# Binding the strand edge and helices of an ABM domain-containing protein

The binder covers a surface of this ABM domain-containing protein where a beta strand runs beside helices. The strand presents lysines and arginines interspersed with aliphatic side chains, while the helices carry several acidic residues and an arginine.

Target sequence: MTSTELTPQIVLIIEYEVAAENRPQFMKLMAESCIDTIADDGCERMELCQPVSGEDGSYVLTELWRDQSCIDRHRMKPGHSKVHEDIDALLSRKRVLKLNTFAVDGWTQAPPRLQNA

Starting design, a 93-residue minibinder: MDFSDLNFPPLLDEDFYPYVVVFRLESLEEREEKLREVEDFLESFDSKSEEIFLYLYEMGKEGDKYYIAVRLSEELLEEMLSLGFDGEVIRVR

Predicted structure:
């Protein structure tokens, strides 16, 4: 469906705490997961971040998705559950926050293009 | 373990999301099964809110046991309980 209206998109913010012995494996699995996920239809941005002044072993993953159906298809991919289970087993804590973006003109869209250049 | 600060930053309207449901699990396998059930529940909603925040949950360890904690409105709590979920209900607001 083509949309000419601004619609909210979906943001996931995921905080991780990882004990020192698990950090190398966490980063390996996380890198593999992020590479697969950013290639999925509707995953528009994905960044793994480290807090500027946080303790070692704290990480934040940000994801921007076009809509819920894109997330649903991603979650149904073969192997998705296994990868996430393997990552979750390495964590001392995870916190997941799911949000909608504001549908604000100009914040999440490129400037309009001229027709028939 | 104190789940009263699960909504930090306070993005959910605390008057409308006064509950936390806590599941305590004995093994990683049990936690993964429960997490799938909780995520399926949370993801099964068409948006029930005009707010920019759809849900918040946390999982982790408490000693040698595992937990999942979910911040909920009364409406979502009633739906979760109606589906047979058996977590500890804590009113935090």
């Amino acid at each position: 469906m083509t949309s000419t209206e601004l619609t909210p998109q979906i943001v996931l913010i995921i905080e991780y705490e990882v004990a020192a012995e698990n950090r190398p494996q966490f980063m390996k699995l996380m890198a593999e997961s992020c590479i697969d996920t950013i290639a999925d239809d509707g995953c528009e941005r994905m960044e793994l971040c480290q807090p500027v002044s946080g303790e070692d072993g704290s990480y934040v993953l940000t994801e921007l998705w076009r809509d819920q159906s894109c997330i649903d298809r991603h979650r149904m991919k073969p192997g998705h559950s296994k990868v996430h289970e393997d990552i979750d087993a390495l964590l001392s804590r995870k916190r997941v926050l799911k949000l909608n973006t504001f549908a604000v003109d100009g914040w999440t869209q490129a400037p309009p293009r001229l027709q028939n250049a | 373990m104190d789940f009263s600060d699960l909504n930090f930053p306070p993005l959910l309207d605390e008057d409308f999301y006064p509950y936390v449901v806590v599941f305590r699990l004995e093994s990683l396998e049990e936690r993964e099964e429960k997490l799938r059930e909780v995520e399926d529940f949370l993801e099964s909603f068409d948006s029930k809110s005009e707010e920019i925040f759809l849900y918040l949950y946390e999982m982790g360890k408490e000693g040698d046991k595992y937990y999942i904690a979910v911040r909920l409105s009364e409406e979502l709590l009633e739906e979760m309980l109606s589906l047979g979920f058996d977590g500890e209900v804590i009113r935090v607001r």

The binder's second strand, from Y55 to K61, pairs backbone to backbone with target S92, K94, V96 and K98. Its first helix reaches across target Q68, R75, E85, D88 and A89. All structures and binding effects here are computed, not measured, and may be mistaken. Mutations are always in the binder, and each trial is compared with the current lead, initially the starting design.

## The first helix and the paired strand

Bottom line on L28K: predicted binding is about the same. This helix position trades packing against target A89 for a hydrogen bond to its backbone, while binder R31 loses its bond to the backbone of target D88. The exchanges may roughly cancel, and the mutation is not kept.

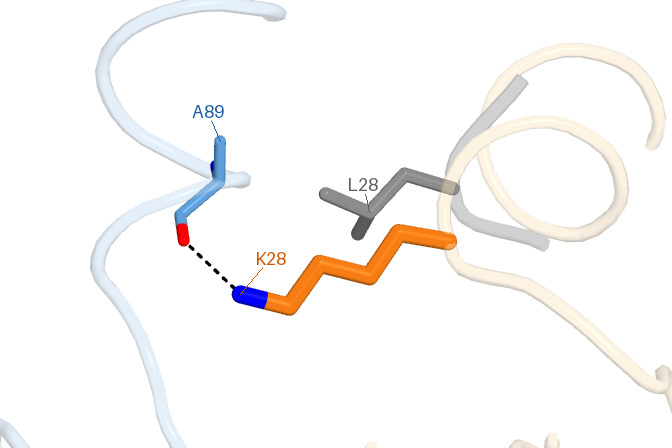
L28K beside target A89, with the old side chain gray, the new one orange and target residues blue. Only one of the repeated predictions is pictured each time, with dashes for its possible hydrogen bonds; only those that persist from model to model count as bonds in the text.

What happens to modelled binding with E43R + I52T is that it goes down. In the helix, binder E43 hydrogen-bonds to target Q68 and forms a salt bridge with target K98, despite lying near target D72. Arginine loses both bonds and brings positive charge close to target R75. The loop threonine packs against target K98, where isoleucine only grazed target N100. Charge reversal is a plausible cause, though the pair cannot establish that.

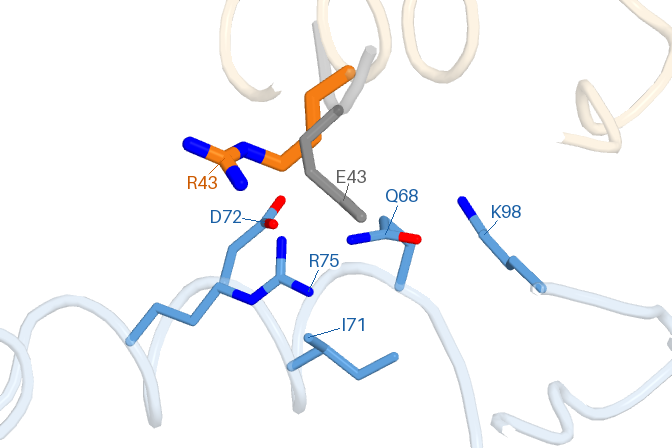
E43R with target Q68, I71, D72, R75 and K98.

Here K61T keeps predicted binding steady. Both residues make the same backbone hydrogen bond to target S92 at the end of the paired strand, which suggests the side chain matters little. The current lead keeps its lysine.

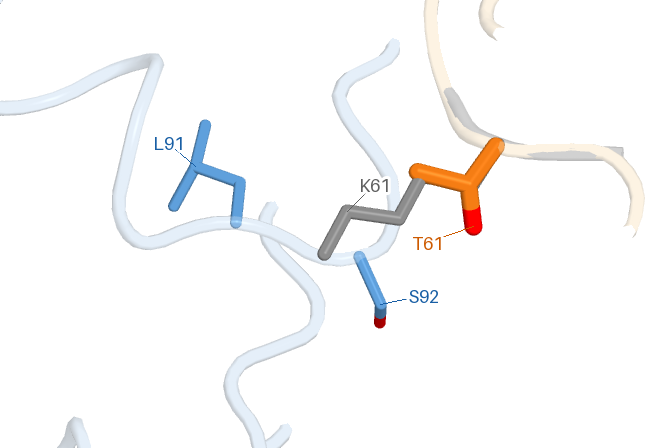
K61T with target L91 and S92.

Bottom line on Y55L: poorer predicted binding. Leucine retains this strand position's backbone bond and packing with target K98, so the contacts do not explain the loss. A broad aromatic ring may support the long lysine side chain better.

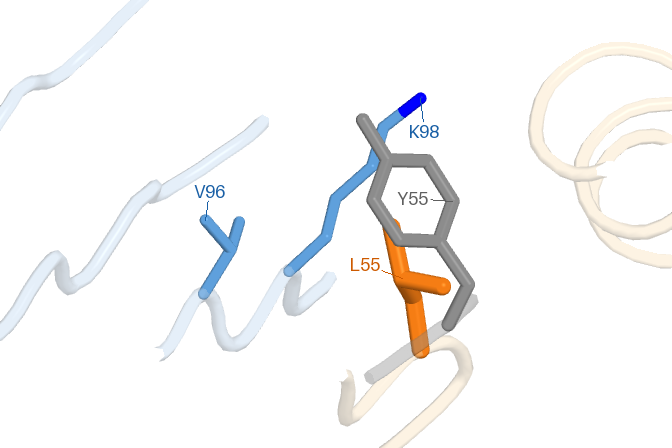
Y55L with target V96 and K98.

With E58D + M59N, modelled binding goes down sharply. In the current lead's strand, E58 forms a salt bridge with target R93, while M59 packs against target D88 and K94 and pairs with the K94 backbone. The variant cannot be placed reliably on the target, so its contacts are unknown. Aspartate and asparagine are shorter and generally poor strand formers, and either or both could undermine the pairing.

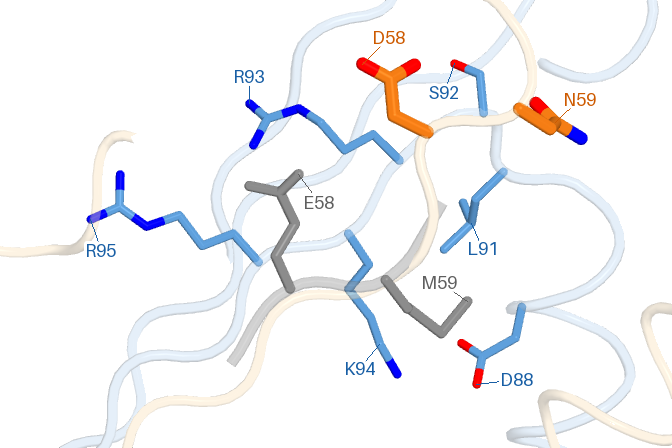
E58D + M59N laid onto the earlier design's pose, with target D88, L91, S92, R93, K94 and R95.

Here E43K lowers predicted binding. Lysine gains a salt bridge with target D72 but gives up glutamate's bonds to target Q68 and K98. Together with the arginine trial, this suggests that the flanking target R75 and K98 favor an acid here, even with D72 nearby.

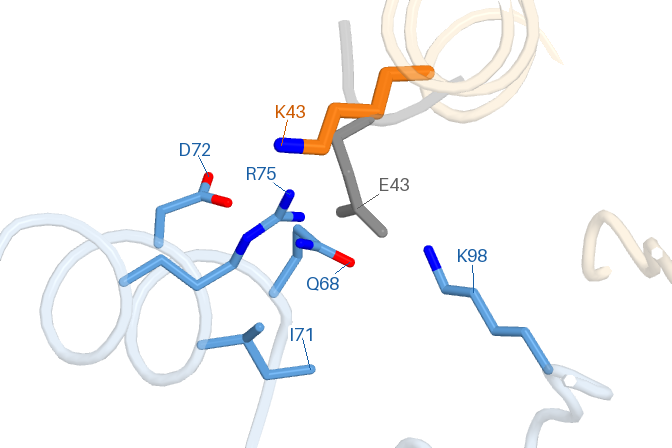
E43K with target Q68, I71, D72, R75 and K98.

Bottom line on D40E + Y55H: binding is expected to be poorer. Binder D40 bridges from the helix to target R75, whereas the longer glutamate finds no stable partner. Histidine keeps the backbone bond and packing with target K98. Binder E43 picks up a bridge to R75, but binder E39 loses its own. Either mutation could be responsible.

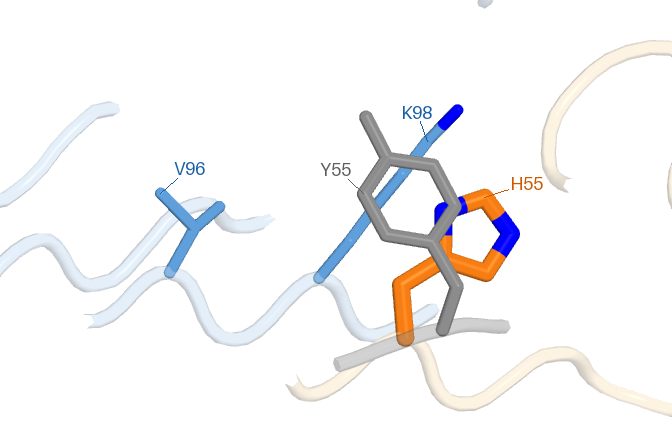
Y55H with target V96 and K98.

What happens to predicted binding with E39K + Y57F is that it falls steeply. The helix lysine turns a salt bridge with target R75 into a close approach of like charges, and binder E43 shifts toward R75, leaving target Q68 and K98. In the strand, phenylalanine preserves the pairing and packing with target V96. Repulsion looks the likelier cause, although the missing tyrosine hydroxyl is not tested separately.

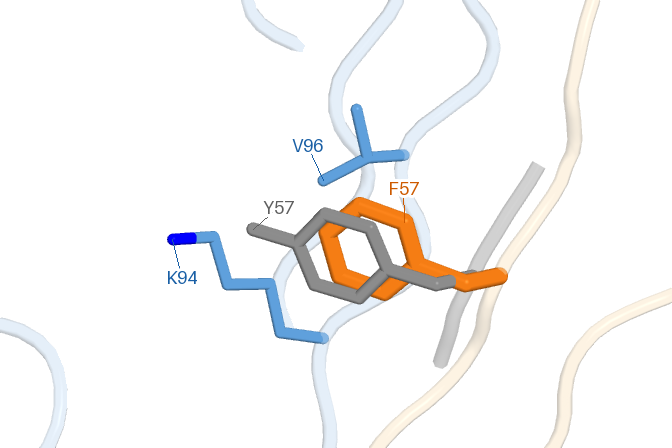
Y57F with target K94 and V96.

## The strand, its entry loop and the neighboring helix

Here L54S raises predicted binding. The leucine, in the loop just before the strand, only brushes target K98, L99 and N100, and serine only brushes K98. Further along, binder Y57 gains packing and a hydrogen bond with target K94, while binder E43 packs against target R75 and binder E39 loses its bridge there. A small polar residue may let the strand settle better. L54S is carried forward in the current lead.

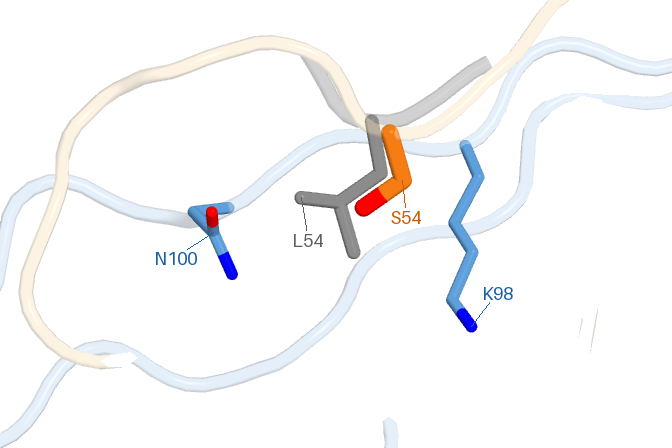
L54S with target K98 and N100.

Bottom line on L56N: weaker modelled binding. This strand leucine packs against target R95 and L97, whereas asparagine touches only L97. Binder L11 also loses its contact with L97. A new salt bridge from binder E58 to target R95 apparently cannot make up for disturbing this hydrophobic cluster.

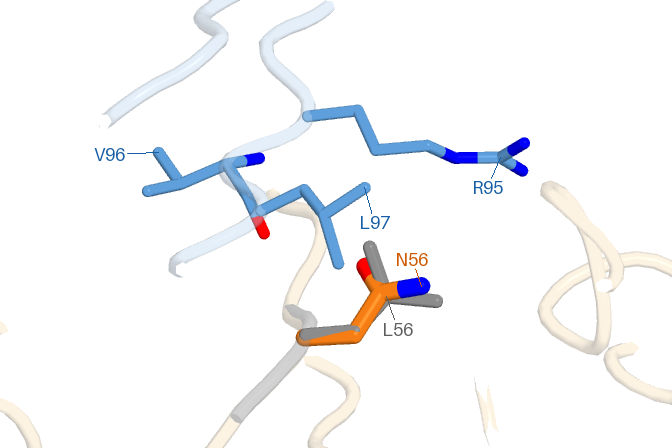
L56N with target R95, V96 and L97.

What happens to predicted binding with E32F is that it stays put. Phenylalanine still packs against target E85 and removes the clash of negative charges at this helix position. However, binder R36 loses its bridge to E85 and binder Y57 its hydrogen bond to target K94, while binder D5 and L6 gain contacts with target R95. Removing the acid is seemingly not sufficient, and the mutation is not kept.

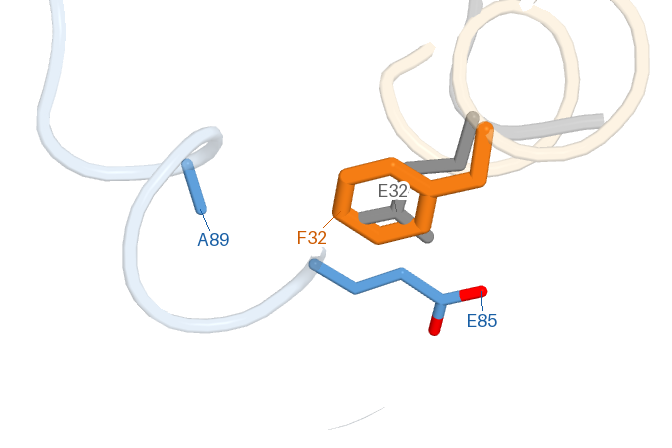
E32F with target E85 and A89.

Here L35F + Y55H lowers modelled binding. Like the leucine it replaces, the helix phenylalanine makes only slight contact with target D88 and K94. Histidine again retains the contacts with target K98, but binder Y57 lets go of K94. Every replacement of Y55 has accompanied a loss, which points toward tyrosine without clearing L35F.

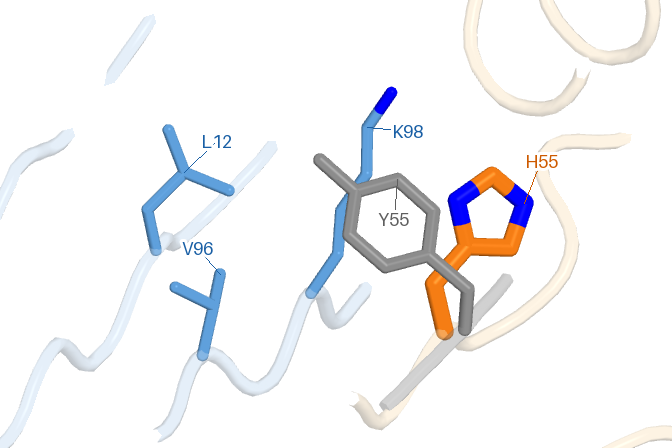
Y55H with target L12, V96 and K98.

Bottom line on I52V + L56E: poorer predicted binding. The loop valine packs against target I10, where isoleucine only skimmed target N100. Glutamate keeps the contact with target L97 and swaps packing on target R95 for a salt bridge. As with L56N, a polar group may suit this spot less than leucine does, though the valine's share is unresolved.

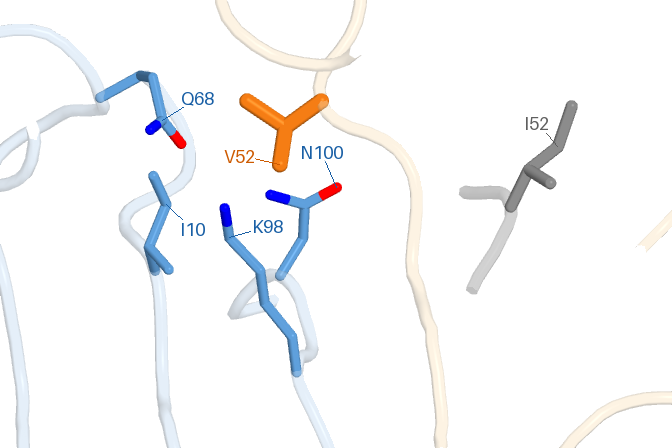
I52V with target I10, Q68, K98 and N100, the old binder laid onto the new pose.

## The patch around target E85, D88 and A89

What happens to modelled binding with R31M + E32I is that it goes up. Methionine gives up arginine's hydrogen bond to the backbone of target D88 and makes little contact. Isoleucine removes the repulsion with target E85 and packs against E85, D88 and A89. Binder L35 now packs on D88 in place of binder M59, and binder E39 bridges to target K94 as binder Y57 leaves it. Since E32F made little difference, the gain may reflect isoleucine's shape, the change at 31, or both. Both mutations join L54S in the current lead.

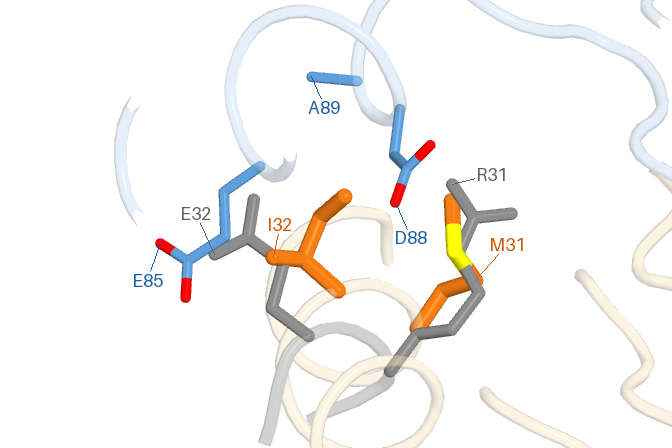
R31M + E32I with target E85, D88 and A89.

## The loop beside target I10 and N100

Here I52M leaves predicted binding steady. In the current lead, binder I52 packs against target I10, Q68 and N100, and its backbone hydrogen-bonds to N100. Methionine retains only the packing with I10 and N100, so the other contacts appear dispensable. It is not adopted.

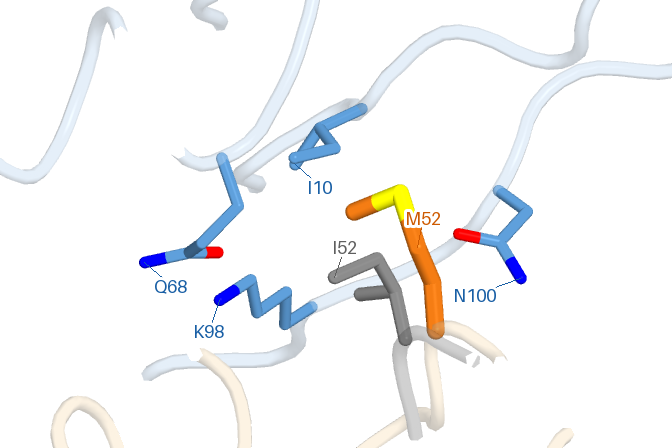
I52M with target I10, Q68, K98 and N100.

Bottom line on I52T: predicted binding is essentially unaffected. Threonine keeps the packing with target I10 and touches target K98 instead of Q68 and N100. The loop seems tolerant, which also hints that E43R drove the earlier loss with this mutation, albeit in a different background. Isoleucine stays.

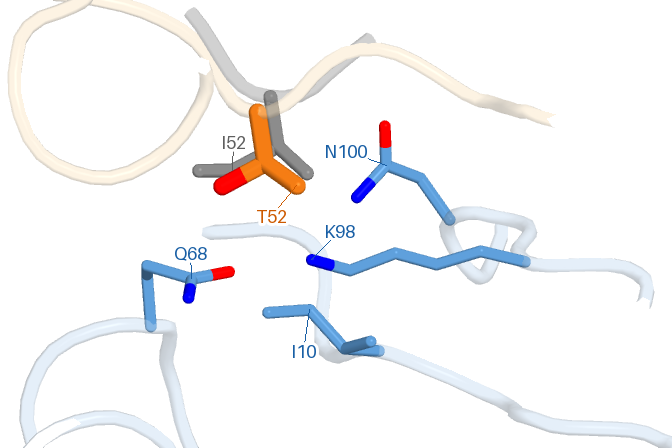
I52T with target I10, Q68, K98 and N100.

With R36Y + I52V, modelled binding goes down. Binder R36 forms a salt bridge from the helix to target E85, while tyrosine merely grazes target S81. Valine packs against target I10 and Q68 but loses N100, and binder L6 loses its backbone bond to target R95. Given the tolerance at 52, the lost salt bridge is the stronger suspect, although valine is never tested alone.

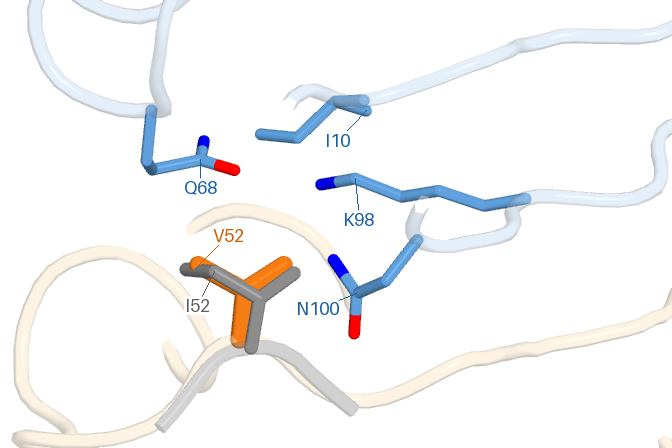
I52V with target I10, Q68, K98 and N100.

## What the target wants from a binder

The best design carries R31M + E32I + L54S. It is predicted to bind far better than the starting design, with a confidently modelled interface.

Final sequence: MDFSDLNFPPLLDEDFYPYVVVFRLESLEEMIEKLREVEDFLESFDSKSEEIFSYLYEMGKEGDKYYIAVRLSEELLEEMLSLGFDGEVIRVR

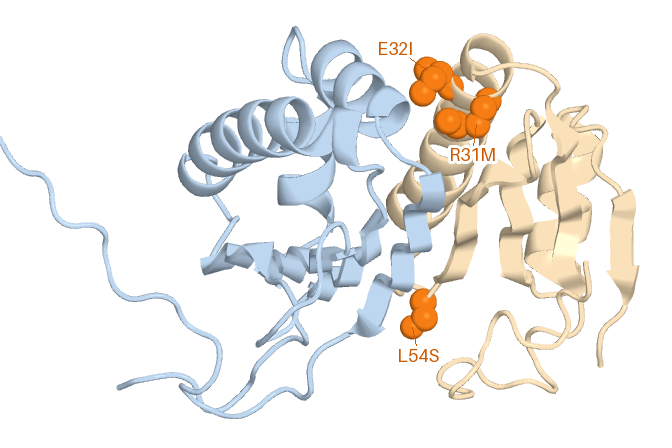
The final complex, with the target pale blue, the binder pale orange and side chains that differ from the start as orange spheres.

The predictions favor a binder strand paired with target S92, K94, V96 and K98. Along it, they favor tyrosine at binder 55 against target K98 and leucine at 56 against target R95 and L97. Binder Y57, E58 and M59 are best retained, though changed only in pairs. Serine is preferred to leucine at binder 54, where the final model shows a hydrogen bond to the target K98 backbone.

On the binder's helix, the predictions favor an acid at 43 and, less certainly, at 39 and 40, facing target R75, K94 and K98. They also favor the nonpolar M31 and I32 pair beside target E85, D88 and A89, and probably R36 opposite E85. Binder positions 28, 52 and 61 allow some variation. The changes to avoid are positive charge at binder 43 and probably 39, polar residues at 56, and short, poor strand formers together at 58 and 59.